Interviewer: The target is a bacterial glutaredoxin: MRTLEIELFTSPGCPRCARLRTLVDAYAARARSGVHVCVVDVVAELDRAVELGVRATPALVVDGRLVLTGTPTPARLRSLLDERLGRSRGKRE

The starting antibody Fv is: VH: QVQLQQPGAELVKPGASVKLSCKASGYTFTSSAMHWVKQRPGRGLEWIGRILPRIGTIAYNEKFKSKATLTVDKPSSTAYMALSSLTSADSAVYYCARLYTDKRTKSSYWGQGTTLTVSS VL: QAVVTQESALTTSPGETVTLTCRSSTGAEDDFSFANWVQEKPDHLFTGLIGGTSSRFPGVPARFSGSLIGDKAALTITGGQTEDEAIYFCALITFFSYVFGGGTKLTVL

Predicted complex (target, then binder):
Amino acid sequence: MRTLEIELFTSPGCPRCARLRTLVDAYAARARSGVHVCVVDVVAELDRAVELGVRATPALVVDGRLVLTGTPTPARLRSLLDERLGRSRGKRE
Amino acid sequence: QVQLQQPGAELVKPGASVKLSCKASGYTFTSSAMHWVKQRPGRGLEWIGRILPRIGTIAYNEKFKSKATLTVDKPSSTAYMALSSLTSADSAVYYCARLYTDKRTKSSYWGQGTTLTVSS
Amino acid sequence: QAVVTQESALTTSPGETVTLTCRSSTGAEDDFSFANWVQEKPDHLFTGLIGGTSSRFPGVPARFSGSLIGDKAALTITGGQTEDEAIYFCALITFFSYVFGGGTKLTVL
């Protein structure tokens, strides 16, 4: 599939998680299409988070792989996601 | 219905090793972690560790790293805990359990426990 | 290594509300954790009550609730019953660990 799958791992009452959520939602809106964002509560999915290598929240998992932990600058987040979106859109269907 | 079947008792000599089994049924074995818990009278519950059966990822309580080894056999849906260099301090009831760490477990389910007696 | 502390014993009466608490010995954590609660009755009968701090498991009576109070996890029994006499263990769960408390013996008189 040509959709970039973004999973944002969060925990309850996490201000840094809320900040990263805002940045990721803004990125997806600017991408127009080909980006799906899902928020994952670690309390509900701890085992899967551990399997993916998540060790702290917030964490960003893109196409099933851990990309970053914590809250990056908006520019760094855009650069990381643009690189991956470019790879995804570069594949022929 | 979820069931975790454990042998009722094991009797072993000091210095030996033992491999305790836990046969799971009523759910997809690879969907959640299997935990192991030790209970001695007056000592409460001690978490030994867990294994995530799909990829074999293990976490141990530091106190048990040199004592316990967790494995699984996916085809038989069976989890194992090996205990080495047994002493009288290892005499306890050992439980396998699906403990809530993921919504897929929905609840916590405990085996009936294996009573391990280490006696000369 | 962290120690999880619970009251060793509490006494209540039928119809009364009682709250059991569960706290890490390392104090308040800035990092993620949550609490699970399990009831033990005679002959090693373990019944899960609460997972993820506040989620009551299916089939658990509504009088049981889980919450956070300050830096402690709490199990509240609203209108306790004589059958609630048991030992209650909490556990605090992180990415790295699952640590049981010492258990609280609840007596209902």

Designer: All structures and effects on binding here are computed estimates, and none has been tested by experiment.

Interviewer: Numbering each chain sequentially, would heavy-chain T101S bind the target better or worse than the starting design?

Designer: Better, by prediction, so it becomes the baseline. In CDR-H3, threonine lies against target L46, hydrogen-bonds to target D47 and pairs its backbone with both. Serine keeps the hydroxyl and all of this except the backbone bond to D47, while heavy-chain R54 settles against target E51. Shedding a methyl may ease the fit against this helix, though the contacts don't establish that.

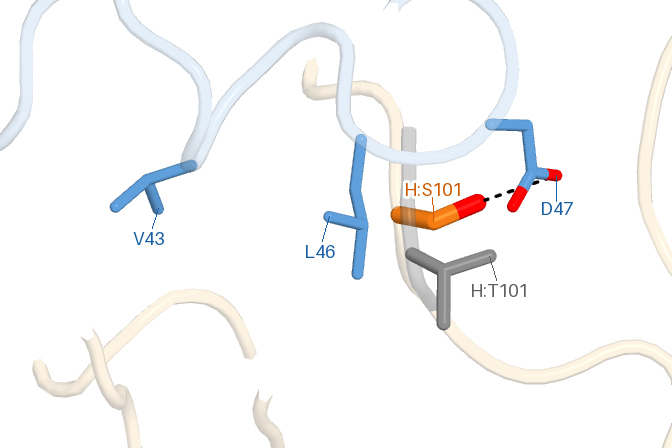
Heavy-chain T101S beside target V43, L46 and D47, with the old side chain gray, the new one orange and target residues blue. Only one of the repeated predictions is pictured each time, with dashes for its possible hydrogen bonds; the text follows the consensus of the predictions, so the two can differ.

Interviewer: Does light-chain F95I reduce binding?

Designer: Yes, predicted binding falls sharply, and the baseline stays. The CDR-L3 phenylalanine rests on target V42, L46 and the loop from V54 to T57. With isoleucine, the antibody cannot be placed reliably. Isoleucine is hydrophobic too, but I infer that its shorter, branched shape covers this patch less well than a flat ring.

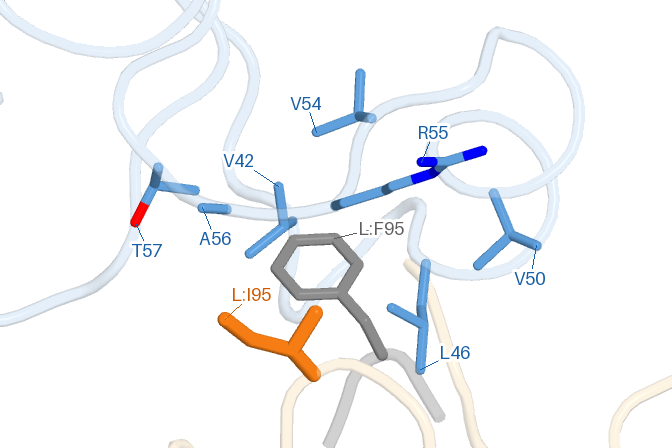
Light-chain F95I laid onto the earlier pose, near target V42, L46 and V54 to T57.

Interviewer: Is heavy-chain T30K with light-chain F95Q expected to increase affinity?

Designer: No, a large decrease is expected, with no dependable binding arrangement. T30, in CDR-H1, only grazes target E51, so I suspect the glutamine more: it offers a polar amide to a largely hydrophobic patch. The pair doesn't separate their effects, and neither is kept.

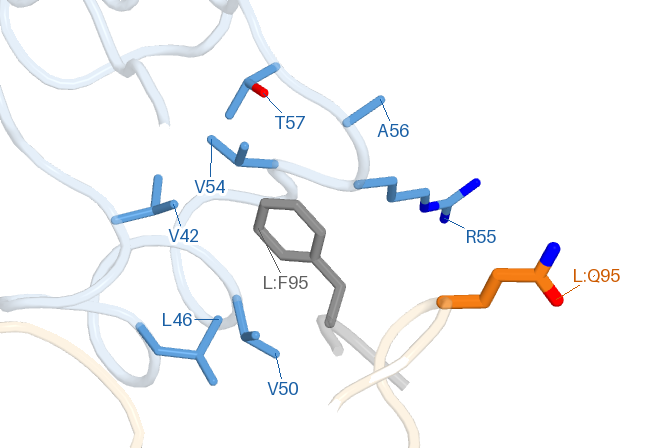
Light-chain F95Q laid onto the earlier pose, near target V42, L46 and V54 to T57.

Interviewer: How does heavy-chain T57H with light-chain F95I alter the interaction?

Designer: The predicted interaction is diminished, and the baseline stands. In CDR-H2, histidine rests on target V50, which threonine only brushes. Isoleucine reaches most of the phenylalanine's patch but misses target T57. The antibody shifts: heavy-chain Y100 meets target L46, but heavy-chain L52 and R54 lose their packing on E51, and S101 its backbone bond to L46. Histidine may partly compensate, since F95I alone fares worse still.

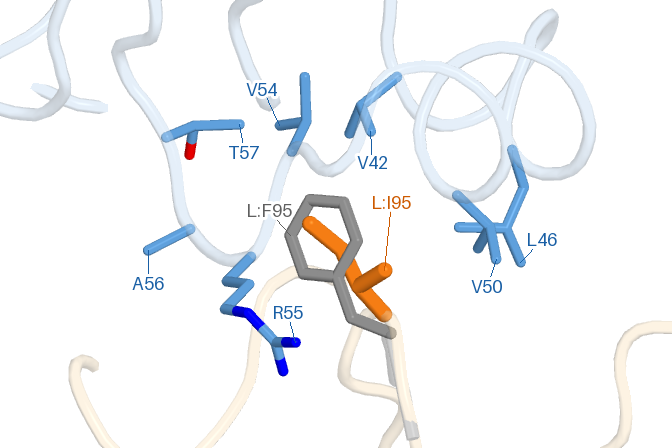
Light-chain F95I among target V42, L46, V50 and V54 to T57.

Interviewer: Would heavy-chain R54K count as an affinity-maturing mutation?

Designer: No, predicted affinity stays about flat, so arginine remains. In CDR-H2 it forms a salt bridge with target E51. Lysine still lies against E51 but lacks the bridge, and heavy-chain L52 loses touch with that glutamate. The bridge therefore seems dispensable here, at least while the positive charge remains.

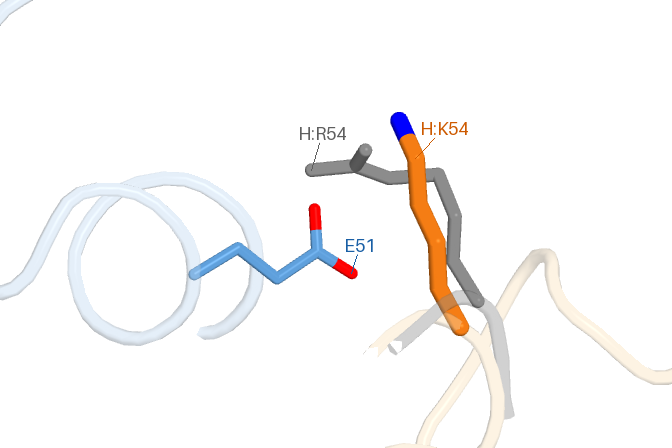
Heavy-chain R54K beside target E51.

Interviewer: Is heavy-chain R50H with light-chain F32H and F95Y favourable for binding?

Designer: No, it is predicted to be strongly unfavourable, with no trustworthy placement, and is dropped. R50, in CDR-H2, has little contact with target V50, whereas F32, in CDR-L1, covers target S11, V42 and V43. Histidine there and tyrosine at 95 both bring polar atoms to hydrophobic contacts. That could be costly, but I can't apportion the loss.

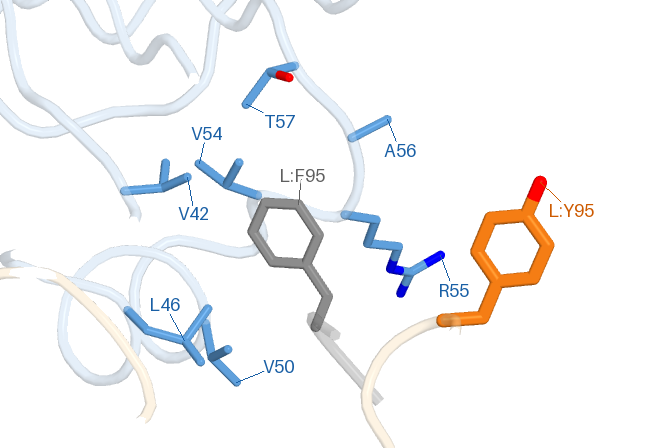
Light-chain F95Y laid onto the earlier pose, near target V42, L46 and V54 to T57.

Interviewer: Would heavy-chain R54K and T57H with light-chain F95I bind better or worse than the baseline?

Designer: Far worse, the prediction says, so nothing changes. The binding arrangement is too uncertain to read new contacts from. The variant gives up both the ring at 95 and the arginine that bridges to target E51. Although R54K is neutral alone, it may matter more once the hydrophobic contact is weakened.

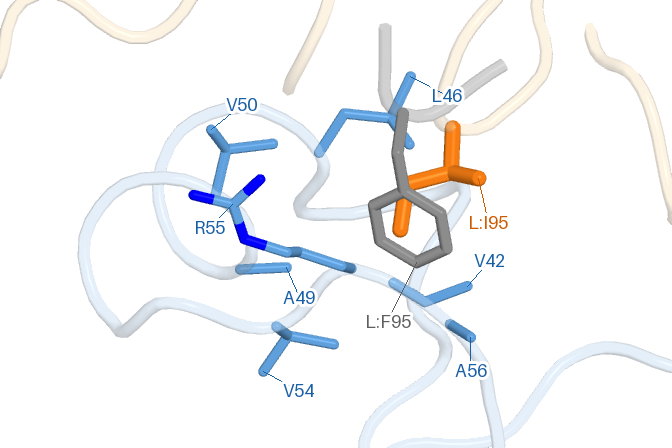
Light-chain F95I with target V42, L46, A49, V50 and V54 to A56.

Interviewer: Does heavy-chain A33L with light-chain F32G and F34K reduce binding?

Designer: Yes, the model has it reduced, and we keep the baseline. Leucine in CDR-H1 retains alanine's backbone bond to target D47 and adds packing on L46, D47 and V50. In CDR-L1, glycine abandons target S11, V42 and V43 and just skims P12. Lysine keeps F34's contact with V43, loses L46 and forms a salt bridge with target D41.

Elsewhere, heavy-chain R50 and T57 gain packing, but L52 leaves target D47, I55 leaves E51, and K103 loses its backbone bond to A44. The new contacts apparently don't repay these losses and the missing rings.

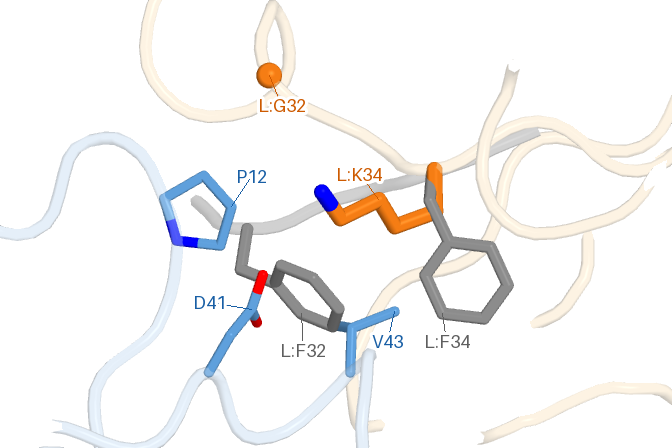
Light-chain F32G and F34K near target P12, D41 and V43, with the old binder laid onto the new pose.

Interviewer: Is light-chain D30G with I93V expected to increase affinity?

Designer: Yes, an increase is expected, and both join the baseline. Position 30, in CDR-L1, has no lasting target contact before or after, and position 93, in CDR-L3, only brushes target L46 either way. The contacts don't explain the gain. Removing a negative charge or letting the loops relax might help, but neither mutation is isolated.

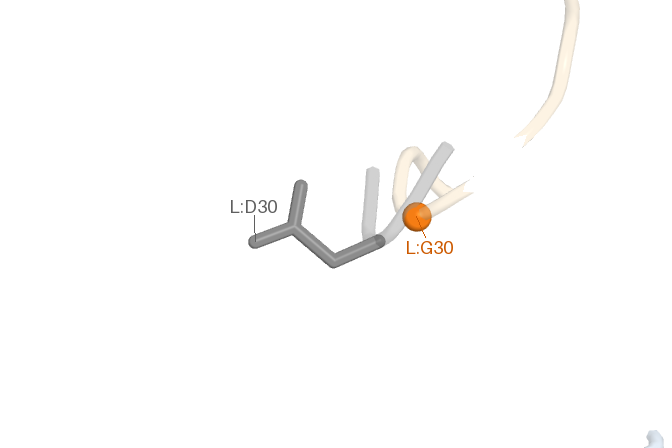
Light-chain D30G, with no target residue close enough to draw.

Interviewer: On this baseline, how does light-chain F95I alter the interaction?

Designer: The modelled interaction is greatly diminished, so phenylalanine stays. Its spread over target V42, L46 and V54 to T57 again gives way to an uncertain placement. Even with V93 close by in the loop, isoleucine seems unable to stand in for the ring.

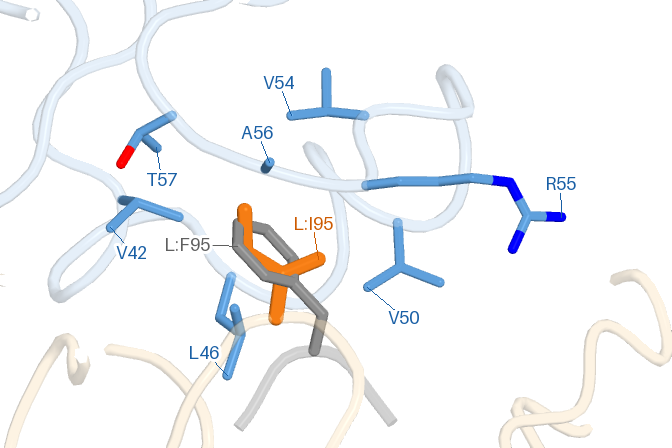
Light-chain F95I near target V42, L46, V50 and V54 to T57.

Interviewer: Would light-chain F32L with F34L mature affinity?

Designer: No, predicted affinity erodes badly, and the pair is discarded. Between them, the rings cover target S11, V42, V43 and L46, and the leucine variant finds no convincing position. Leucine preserves hydrophobicity, so size or flatness probably matters at one or both sites.

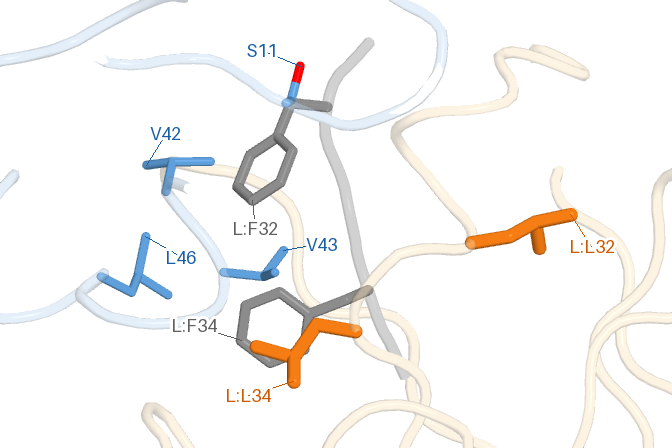
Light-chain F32L and F34L near target S11, V42, V43 and L46.

Interviewer: Is light-chain F95L with F96L a favourable change?

Designer: No, it is computed to be very unfavourable, leaving the baseline as it is. No reliable complex emerges. F96, also in CDR-L3, lies only against target R55, while F95 spans the broad patch. Given the F95I rounds, losing the ring at 95 could be enough to explain this.

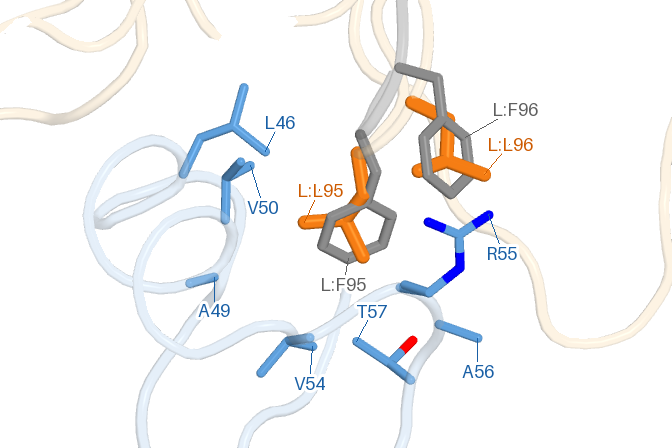
Light-chain F95L and F96L near target L46, A49, V50 and V54 to T57.

Interviewer: Would light-chain F95T bind better or worse than the baseline?

Designer: Much worse in the prediction, with no settled placement, so it is set aside. Threonine is small and partly polar. It presumably cannot stretch from target V42 and L46 to the loop around R55 as phenylalanine does.

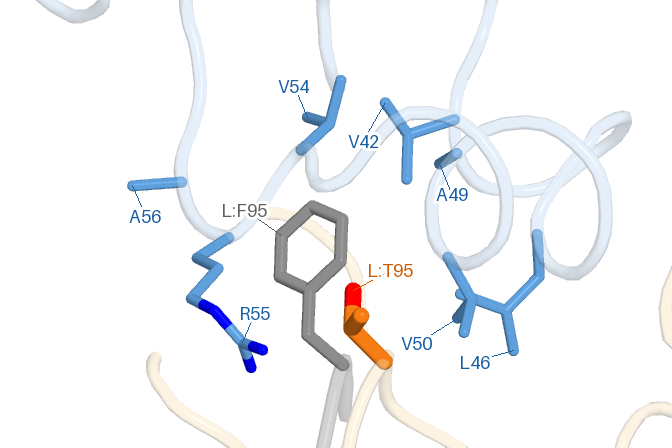
Light-chain F95T with target V42, L46, A49, V50 and V54 to A56.

Interviewer: Does light-chain F32H by itself reduce binding?

Designer: Yes, predicted binding drops steeply, and F32 stays. Histidine leaves target S11, V42 and V43 for A56 and T57, hydrogen-bonding to T57's side chain and backbone. Those bonds evidently don't compensate, perhaps because polar groups must give up water to form them while the valines lose their hydrophobic partner.

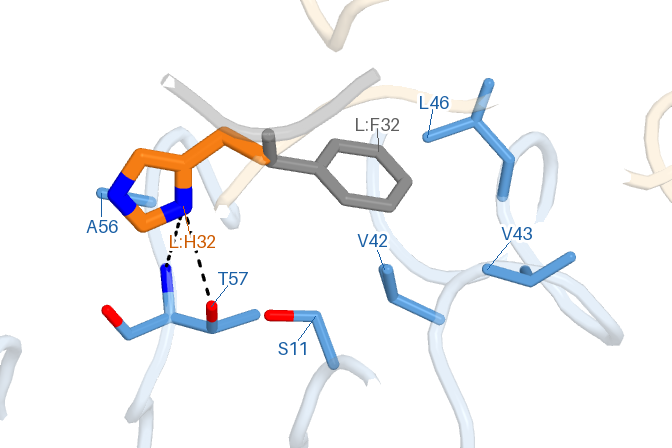
Light-chain F32H with target S11, V42, V43, L46, A56 and T57.

Interviewer: Is heavy-chain S32A with light-chain T94L expected to increase affinity?

Designer: No, a large decrease is expected, and neither is retained. The CDR-H1 serine only skims target D47, and the CDR-L3 threonine only skims L46, yet the variant cannot be positioned with confidence. Such light contacts don't explain it. Each mutation removes a hydroxyl that might support its loop, and T94 directly adjoins F95.

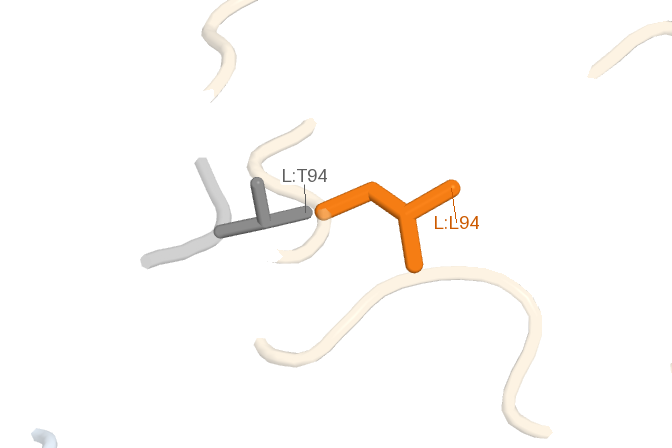
Light-chain T94L laid onto the earlier pose, with no target residue close enough to draw.

Interviewer: How does heavy-chain I55R alter the interaction?

Designer: It leaves the predicted interaction about the same, and isoleucine remains. This CDR-H2 position exchanges packing against target E51 for a hydrogen bond to its backbone. No new salt bridge appears despite the opposite charges, and the trade looks roughly even.

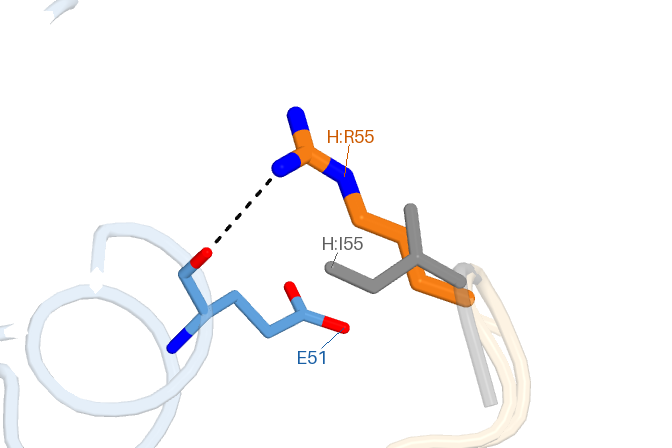
Heavy-chain I55R beside target E51.

Interviewer: Would heavy-chain D102Q with light-chain S33N and F96S be affinity-maturing?

Designer: Yes, predicted affinity improves, and all three enter the baseline. In CDR-H3, aspartate puts a negative charge close to target D47, and glutamine keeps the contact without the repulsion. In CDR-L1, asparagine reaches target V42, where serine has no steady contact, while light-chain F32 lets go of S11 and V42. Serine at 96 gives up the contact with target R55. Charge relief is a plausible reason for the gain, but no mutation can be credited alone.

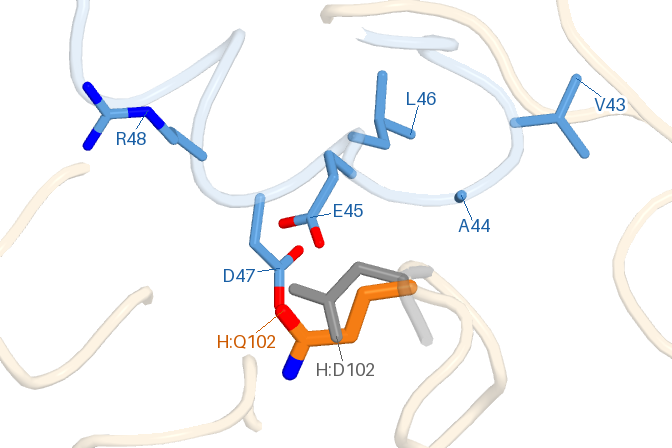
Heavy-chain D102Q beside target V43 to R48, including D47.

Interviewer: Which design is best overall?

Designer: That one, which is predicted to bind far better than the start, with a confidently modelled interface. It carries heavy-chain T101S and D102Q and light-chain D30G, S33N, I93V and F96S.

Its sequence is: VH: QVQLQQPGAELVKPGASVKLSCKASGYTFTSSAMHWVKQRPGRGLEWIGRILPRIGTIAYNEKFKSKATLTVDKPSSTAYMALSSLTSADSAVYYCARLYSQKRTKSSYWGQGTTLTVSS VL: QAVVTQESALTTSPGETVTLTCRSSTGAEGDFNFANWVQEKPDHLFTGLIGGTSSRFPGVPARFSGSLIGDKAALTITGGQTEDEAIYFCALVTFSSYVFGGGTKLTVL

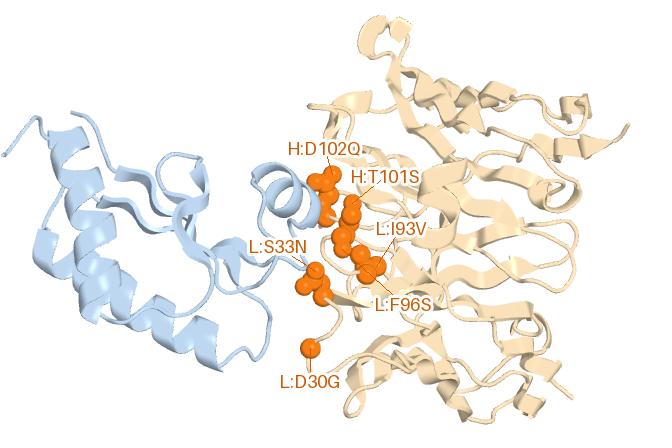
The final complex, with the target pale blue, the binder pale orange and side chains that differ from the start as orange spheres.

Interviewer: What does this target want from a binder?

Designer: The predictions favour phenylalanine at light-chain 95, spanning target V42, L46 and V54 to A56. Every variant replacing it fares worse. They also favour keeping light-chain F34 against V43 and L46, though it is never mutated alone, and F32, though its contacts recede in the final design. The ring at light-chain 96 can go, at least alongside the accompanying mutations.

Around target D47, they favour a small hydroxyl side chain at heavy-chain 101 and, more tentatively, a neutral one at 102. Backbone bonds from heavy-chain A33, S101 and K103 hold this stretch, and Y100 bonds to the backbone of target V43. Heavy-chain L52 supplies hydrophobic contact along the helix, while the positions facing target E51 are more forgiving, accepting lysine at 54 or arginine at 55.

The predictions argue against smaller or more polar replacements for light-chain F32, F34 and F95, even when these bring new hydrogen bonds or a salt bridge, and they suggest keeping negative charge away from target D47.